Target, a type II toxin-antitoxin system VapC family toxin from Pseudomonadota: MMPAVPTFLDSGVLMAAFQGNSEAHALARQIIDDPQREFLLSDLVRLEVLPKAVYHNRTDEVYFYEAVFESALTVASTDPKSVDRALALAKQYGLGAVDACLAEAAITLNAHEFVTTERPSKAYFRLNGTTSTRFISIAELAP

Starting antibody Fv: VH: DVQLQESGPSLVKPSQTLSLTCSVTGDSISILQWSWIRKFPGNRLEYMGYVGNPDDNQYNPSLKSRISITRDTSKNQYYLDLNSVTTEDTATYYCANGGFMYWGQGTLVTVSA VL: DIVLTQSPATLSVTPGNSVSLSCRASQSVLYRLHWYQQKSHESPRLLIKFADELVSGIPSRFSGSGSGTDFTLSINSVETEDFGMYFCQQNVGFLLTFGGGTKLEIK

Computed backbone of the complex, before any changes:
């Protein structure tokens, strides 16, 4: 039996995977469609992607996001303790507020991978050497 | 610059509890995961476990009945307690961060009557 | 438990020559295989993470390859400072395990 790959996804990956013919779309679909991956998400990712799709009546997009969240192995909750940990990460490593919450969630869930559409020069890479979670930028996969 | 340093006794008698401290500078132990590893005579390395948030401690199953890893965030220190030691627990003990990028210098603990 | 078997147990090499050290896993560890160097009286030092990612500050003569169950650490043009123990380690499952080590010594 091949081991599963617990994979945390940021909002950009979900948005890129929904629709399009861009290179980012193709790369995001490779991640979403990988049968070895077990997806990890956060309530904040839901908050980032779902409201605008609902407000603008993008019913196919809403269906896509809800399907991804339903299939996820875990969707991390945001509570005062997780926010305190994210605050500590943000102070130590210079992360933005949402990025800190997502990184905290991925590390707490013992994600093997954190997949983002952000460039590798972003603050996530300052976490190198502090965690066994591997941060992967989809932008770096372009030929 | 993250630095870790082990401290504690170098000699422990059989059946006693081995207690070690890891002092950390350059990062906060209130976040992430902080590990203990030991190296036996003969160069065998064994992962012992980590302390994370209060619900995320993980221990090697072979030690689970005897081991406790705890932390004191006010001192930026974390601790190893290994109960009921035998001579087979003689090893060099290391603390290390969650990515294993930073290790302490190691402290040899001999278990001897 | 995932068992990591390193071979050879001891490897004698003349400085300037190149070597390869083997690590074989009892079951697939995907790419989550890492390499450490440990010199006498020192702590382990992470060299390669995730099979082939060279750690910042490690000389480029070190490289890693492999996936699944068979992994290799290569040292191109061994230097006198490279002698010591080398360990592989996996972290696919919750229980991390180390290989038995390869001793690299001067011929």
């Amino acid at each position: 039996m091949m081991p599963a790959v617990p994979t945390f996804l940021d909002s950009g990956v979900l948005m890129a995977a929904f629709q399009g013919n861009s290179e980012a779309h193709a790369l995001a679909r490779q991640i979403i469609d990988d049968p070895q991956r077990e997806f990890l998400l956060s309530d904040l990712v839901r908050l980032e992607v779902l409201p605008k799709a609902v407000y603008h009546n993008r019913t196919d997009e809403v269906y896509f996001y809800e399907a991804v969240f339903e299939s996820a192995l875990t969707v991390a909750s945001t509570d005062p303790k997780s926010v305190d940990r994210a605050l500590a990460l943000a102070k130590q490593y210079g992360l933005g507020a949402v990025d800190a919450c997502l990184a905290e969630a991925a590390i707490t869930l013992n994600a093997h991978e954190f997949v983002t559409t952000e460039r590798p020069s972003k603050a996530y890479f300052r976490l190198n050497g502090t965690t066994s979670t591997r941060f992967i930028s989809i932008a770096e996969l372009a030929p | 610059d993250v630095q870790l340093q082990e401290s504690g006794p170098s000699l422990v008698k059989p059946s006693q509890t081995l207690s070690l401290t890891c002092s950390v500078t350059g990062d906060s132990i209130s976040i992430l995961q902080w590990s203990w590893i030991r190296k036996f005579p003969g160069n065998r390395l064994e992962y012992m476990g980590y302390v994370g948030n209060p619900d995320d401690n993980q221990y090697n199953p072979s030690l689970k009945s005897r081991i406790s890893i705890t932390r004191d965030t006010s001192k930026n220190q974390y601790y190893l307690d290994l109960n009921s030691v035998t001579t087979e627990d003689t090893a060099t003990y290391y603390c290390a961060n969650g990515g294993f990028m930073y290790w302490g210098q190691g402290t040899l603990v001999t278990v001897s009557a | 438990d995932i068992v990591l078997t390193q071979s050879p147990a001891t490897l004698s090499v003349t400085p300037g020559n190149s070597v390869s050290l083997s690590c074989r896993a009892s079951q697939s560890v995907l790419y989550r295989l890492h390499w450490y160097q440990q010199k006498s009286h020192e702590s382990p030092r992470l060299l390669i993470k995730f099979a082939d990612e060279l750690v910042s500050g490690i000389p480029s003569r070190f490289s890693g390859s492999g996936s699944g169950t068979d992994f290799t650490l290569s040292i191109n043009s061994v230097e006198t400072e490279d002698f010591g123990m080398y360990f592989c380690q996996q972290n696919v499952g919750f229980l991390l395990t180390f290989g038995g080590g390869t001793k690299l010594e001067i011929k």

The site spanned a helical face (R85 to Y93, E104 to T108), loops around N110, H112 and N128 to S132, strand residues E113 and R134, and the target's N-terminus. Binder residues carry H: (heavy) or L: (light) and are numbered sequentially along each chain; target residues have no prefix. All structures and changes in binding were predicted, and none was measured. Each variant was compared with its parent, the best design up to that point.

## H:L32->R

H:L32->R appeared strongly detrimental to predicted binding. The CDR-H1 leucine had packed against I107, and with arginine the complex could not be placed reliably. A long, charged side chain probably suited this hydrophobic spot poorly.

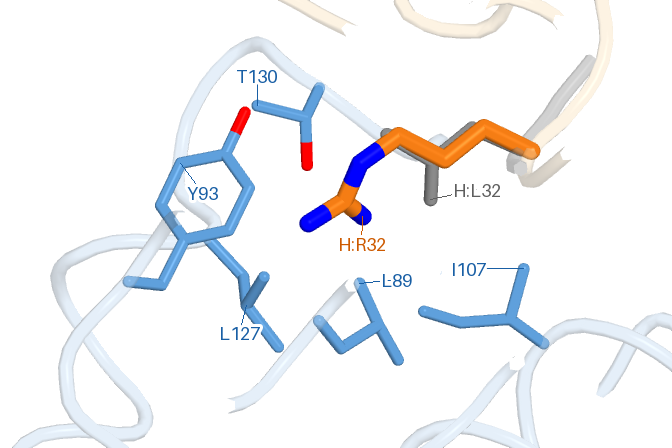
H:L32->R laid onto the parent's pose near L89, Y93, I107, L127 and T130, with the old side chain gray, the new one orange and target residues blue. Each close-up shows one of several predicted models, with close polar atoms joined by dashes; the text goes by what most predictions agree on, which may be fewer bonds.

## L:R32->K

For L:R32->K, the model expected binding to fall sharply. The CDR-L1 arginine had rested against H112 and hydrogen-bonded to the backbones of H112 and S132. Lysine gave no dependable pose despite keeping the charge, perhaps because its amine could not bridge those backbones as the broad guanidinium group did.

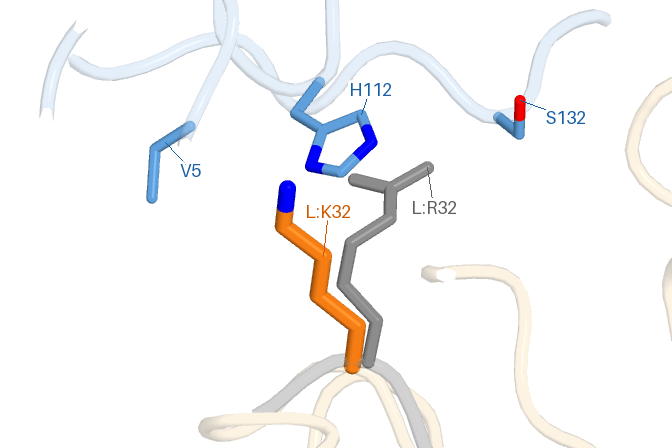
L:R32->K laid onto the parent's pose near V5, H112 and S132.

## H:S30->Q

It seemed that H:S30->Q, placed in the parent, was inconsequential for predicted binding. The CDR-H1 serine had only grazed A88, and glutamine brushed D84 and A88 without gaining a firm contact. The longer polar side chain was apparently tolerated, but the parent stayed unchanged.

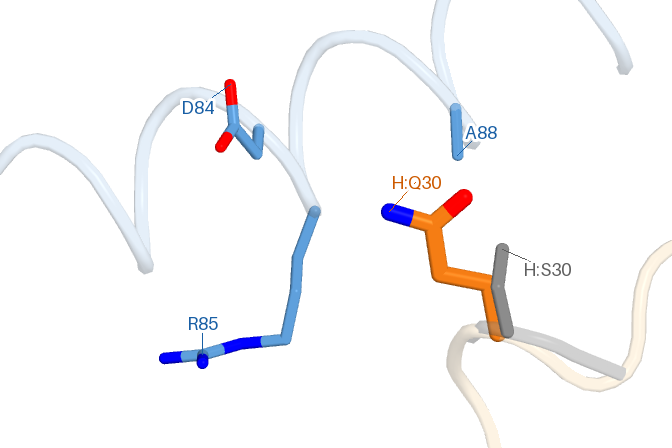
H:S30->Q beside D84, R85 and A88.

## H:N53->R

Compared with the parent, the binder carrying H:N53->R showed a large loss of predicted affinity. The CDR-H2 asparagine had lain against R85, whereas the arginine variant had no trustworthy pose. Added bulk and a positive charge beside another arginine were plausible causes.

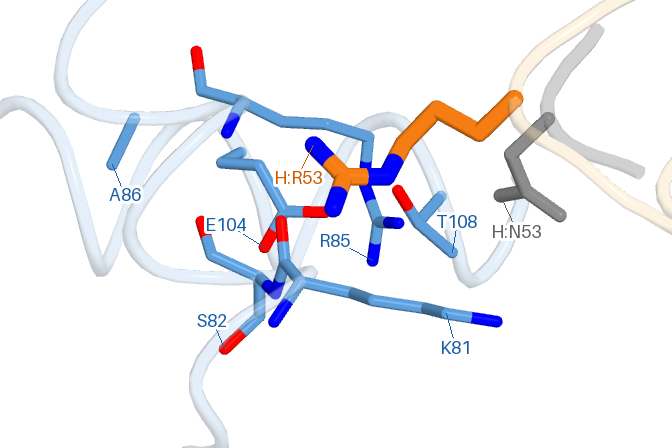
H:N53->R laid onto the parent's pose near K81, R85, E104 and T108.

## H:D56->N

Basically, H:D56->N pushed predicted binding upward. The CDR-H2 aspartate had made only glancing contact with T108 and N110, while asparagine hydrogen-bonded to the T108 backbone. Its amide can donate to a backbone carbonyl, which a charged carboxylate cannot, and this likely explained the gain. The variant became the parent.

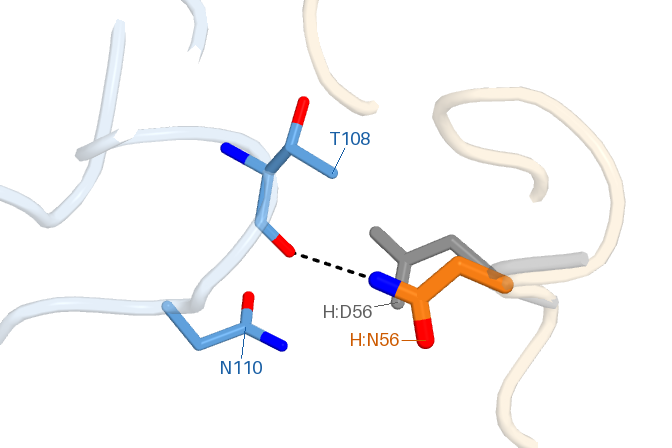
H:D56->N beside T108 and N110.

## H:G99->A

The mutation modeled here was H:G99->A, and it appeared to impair binding. The CDR-H3 glycine had lightly touched G129, T130 and T131, and alanine packed against them. The extra contact brought no benefit, possibly because even a methyl group crowded the closely approaching loops.

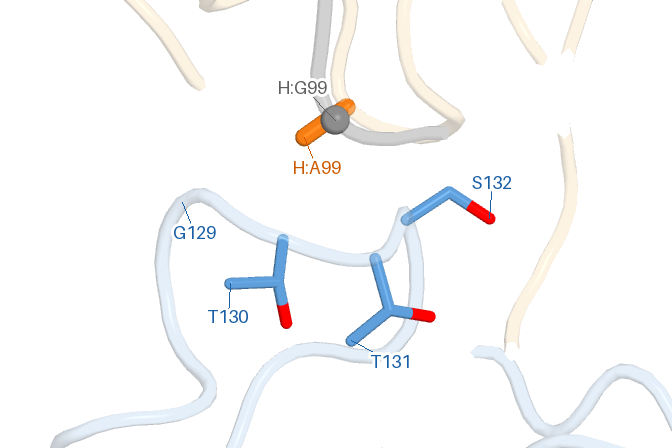
H:G99->A beside the G129 to S132 loop.

## L:V92->F

L:V92->F appeared detrimental to predicted binding. The CDR-L3 valine had packed against P3 and used its backbone to hydrogen-bond to H112. Phenylalanine leaned on P3 and H112 but lacked that bond, and a bond from H:N53 to T108 also disappeared. The ring may have shifted the Fv on the target.

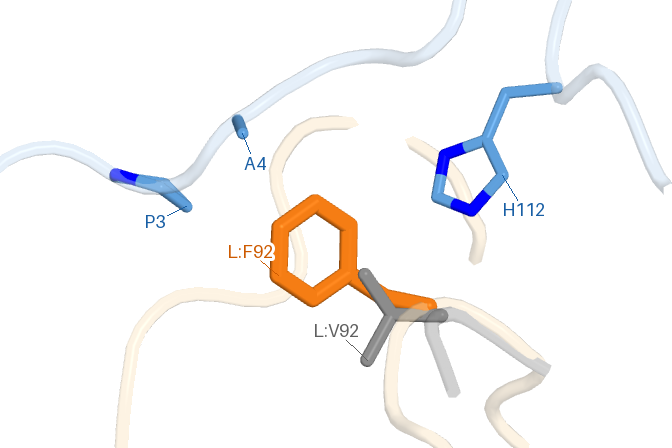
L:V92->F beside P3, A4 and H112.

## L:R32->G

For L:R32->G, the model expected a steep fall in binding. Glycine removed the side chain that had engaged H112 and S132, and no reliable pose emerged. Together with the lysine result, this suggested that the site depended on arginine's particular shape and hydrogen bonding.

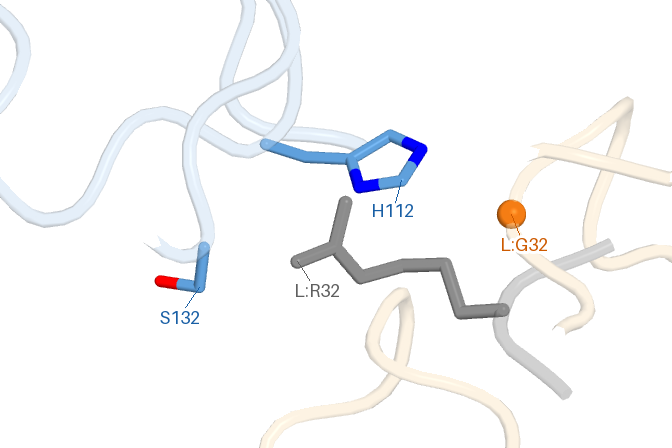
L:R32->G with H112 and S132.

## H:M101->Y

It seemed that H:M101->Y was highly unfavorable to predicted binding. Both methionine and tyrosine at this CDR-H3 position packed against G129, and the variant even gained a hydrogen bond from H:D27 to Q92. The contacts did not explain the loss.

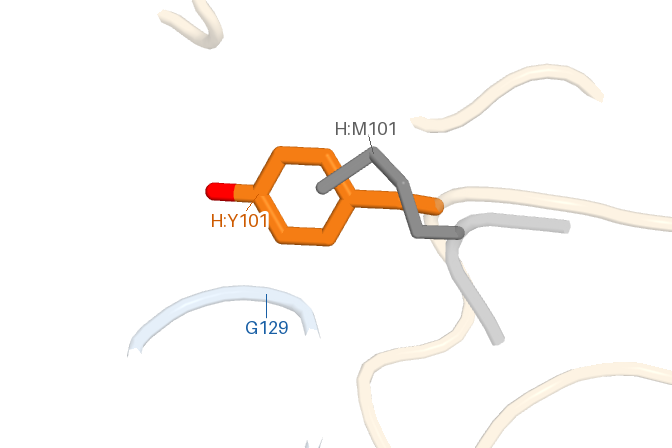
H:M101->Y beside G129.

## H:G98->E

Relative to the parent, the binder carrying H:G98->E showed a loss of predicted affinity. The CDR-H3 glycine had skimmed T130, T131 and S132. Glutamate packed against and hydrogen-bonded to T131 and S132, including the S132 backbone. The cost of burying a charge, or of losing glycine's flexibility, may have outweighed these bonds.

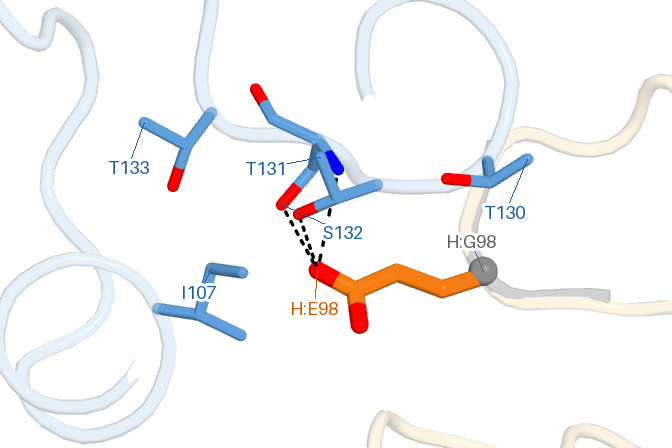
H:G98->E beside I107 and T130 to T133.

## L:S28->I

Basically, L:S28->I pushed predicted binding far downward. In the parent, this CDR-L1 serine had only slight contact with M2 and P3. Isoleucine packed against both, but the distant bond from H:N53 to T108 was lost. Bulk at this edge may have disturbed the fit elsewhere, though the contacts hardly accounted for so large a drop.

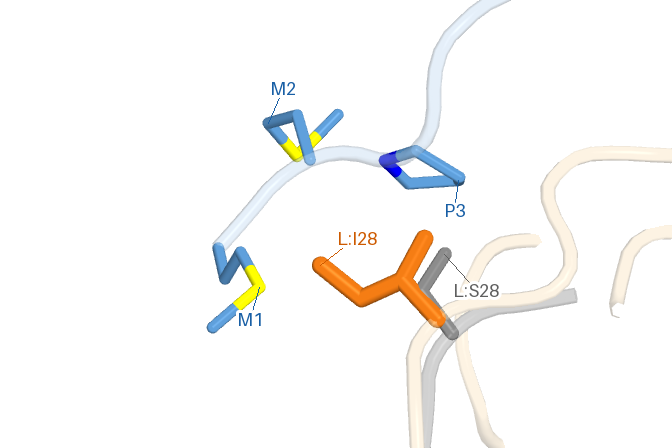
L:S28->I beside M1, M2 and P3.

## H:I31->Y

The model here carried H:I31->Y, which appeared to impair binding severely. The CDR-H1 isoleucine had nestled against R85, A88 and L89. Tyrosine kept A88 and L89 but lost R85, and the backbone bond from L:V92 to H112 went too. The helix surface probably fitted a compact aliphatic group better than a long aromatic one.

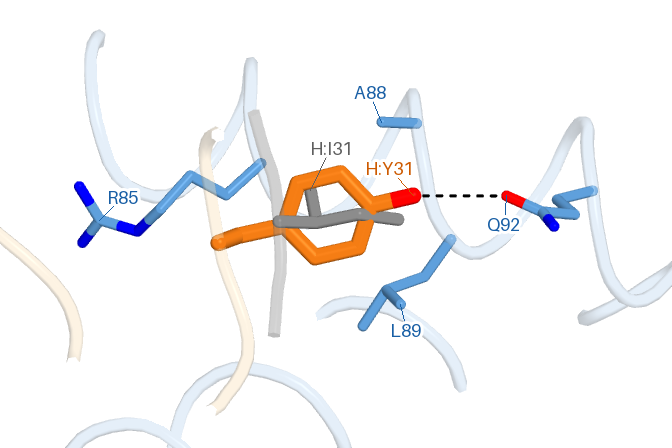
H:I31->Y beside R85, A88, L89 and Q92.

## H:S30->A

H:S30->A appeared very detrimental to predicted binding. Serine had just brushed R85 and A88, and alanine held no consistent contact with the target. Such faint contacts did not explain the size of the effect. Since glutamine had been tolerated in an earlier parent, a polar group here may have mattered, perhaps for the shape of CDR-H1.

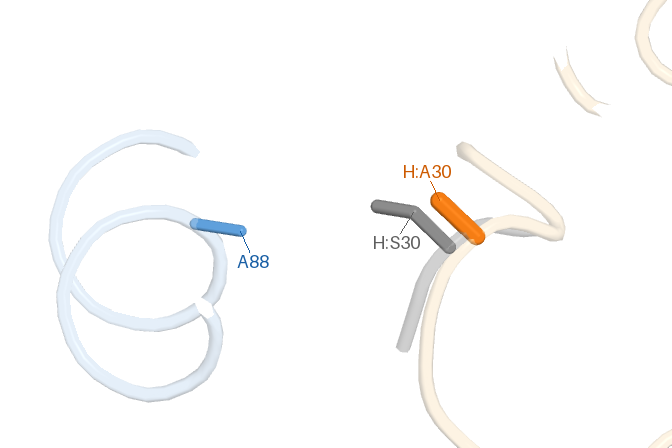
H:S30->A beside A88.

## L:N91->D

For L:N91->D, the model expected binding to rise. The CDR-L3 asparagine had grazed S132, and aspartate grazed both H112 and S132. The clearer change lay elsewhere, as H:Q33 gained a hydrogen bond to the I107 backbone. The effect was probably indirect, with the carboxylate perhaps steadying nearby binder residues such as L:R32. This variant became the parent.

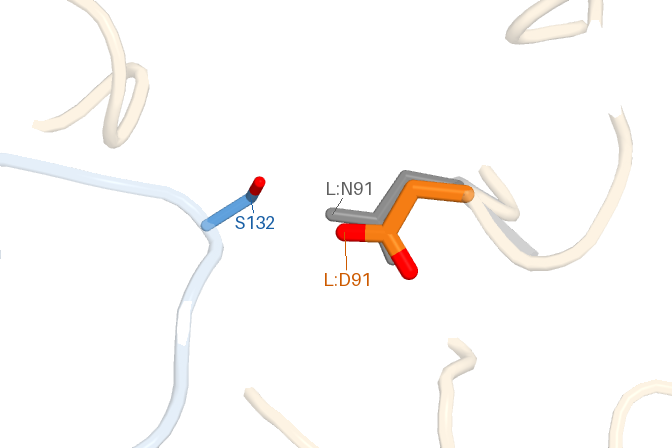
L:N91->D beside S132.

## H:Q33->E

It seemed that H:Q33->E, placed in the new parent, was unfavorable to predicted binding. The CDR-H1 glutamine had hydrogen-bonded to N110 and the I107 backbone. Glutamate bonded instead to T131 and the S132 backbone, and H:L32 lost its packing against T130. Without an amide donor, the side chain apparently turned to other partners and unsettled its neighbor.

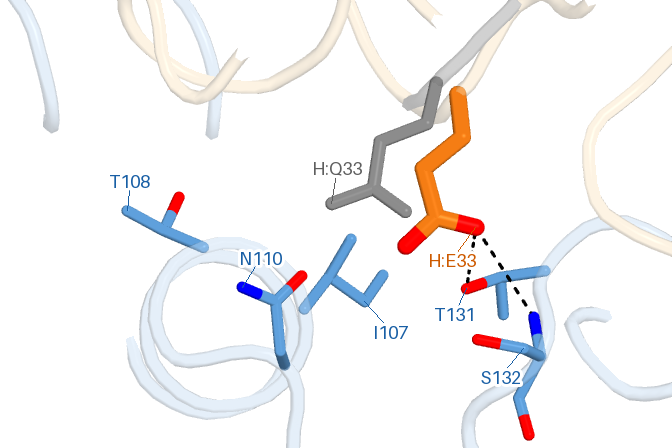
H:Q33->E among I107, T108, N110, T131 and S132.

## L:L30->H

Compared with the parent, the binder carrying L:L30->H showed lower predicted affinity. Histidine packed against P3 as the CDR-L1 leucine had, but H:L32 lost its contact with T130. A polar ring may have been a poorer partner for proline, although the link to the distant change was unclear.

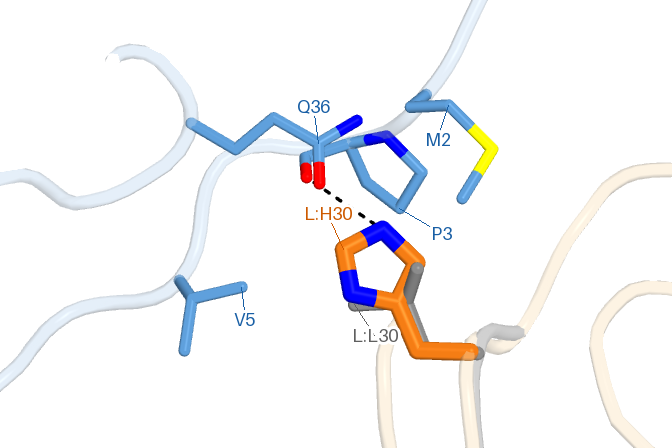
L:L30->H beside M2, P3, V5 and Q36.

## The resulting design

The best design carried H:D56->N + L:N91->D. It was predicted to bind far better than the starting Fv, with a confidently modeled interface.

Final sequence: VH: DVQLQESGPSLVKPSQTLSLTCSVTGDSISILQWSWIRKFPGNRLEYMGYVGNPDNNQYNPSLKSRISITRDTSKNQYYLDLNSVTTEDTATYYCANGGFMYWGQGTLVTVSA VL: DIVLTQSPATLSVTPGNSVSLSCRASQSVLYRLHWYQQKSHESPRLLIKFADELVSGIPSRFSGSGSGTDFTLSINSVETEDFGMYFCQQDVGFLLTFGGGTKLEIK

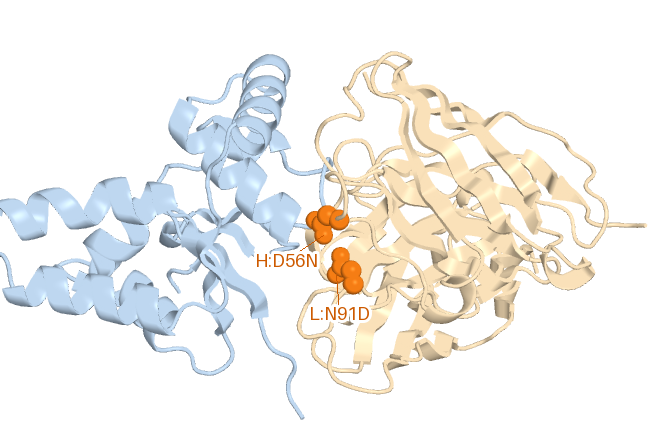
The whole final complex, with the target pale blue, the binder pale orange and the side chains that differ from the start as orange spheres.

## What the predictions favored

On the helical face, the predictions favored aliphatic side chains: H:I31 against R85, A88 and L89, and H:L32 against L89, I107 and the loop residue T130. Beside them, they favored neutral amides, with H:Q33 bonding to I107 and N110, H:N53 to R85 and T108, and H:N56 to the T108 backbone. Charged residues did worse at all three amide positions.

In the light chain, they favored arginine at L:32 for the H112 and S132 backbones, aspartate at L:91, and the aliphatic L:L30 and L:V92 against P3. Along the G129 to S132 loop, they favored glycines at H:98 and H:99 and methionine at H:101. At the edges, H:30 did best with a polar side chain, and L:28 with serine over isoleucine.

Other contacts were present in both the starting and final designs but went untested. These included H:G26 and H:D27 with Q92 and Y93, H:N97 with G129, L:Y31 with E113 and R134, and L:F50 and the salt-bridging L:E53 with R134.

The predictions disfavored aromatic replacements at H:31, H:101, L:30 and L:92, arginine at H:32 or H:53, and added bulk on the CDR-H3 glycines. Extra local contact often came with weaker predicted binding, while both gains came from exchanges between an acid and an amide of nearly the same size.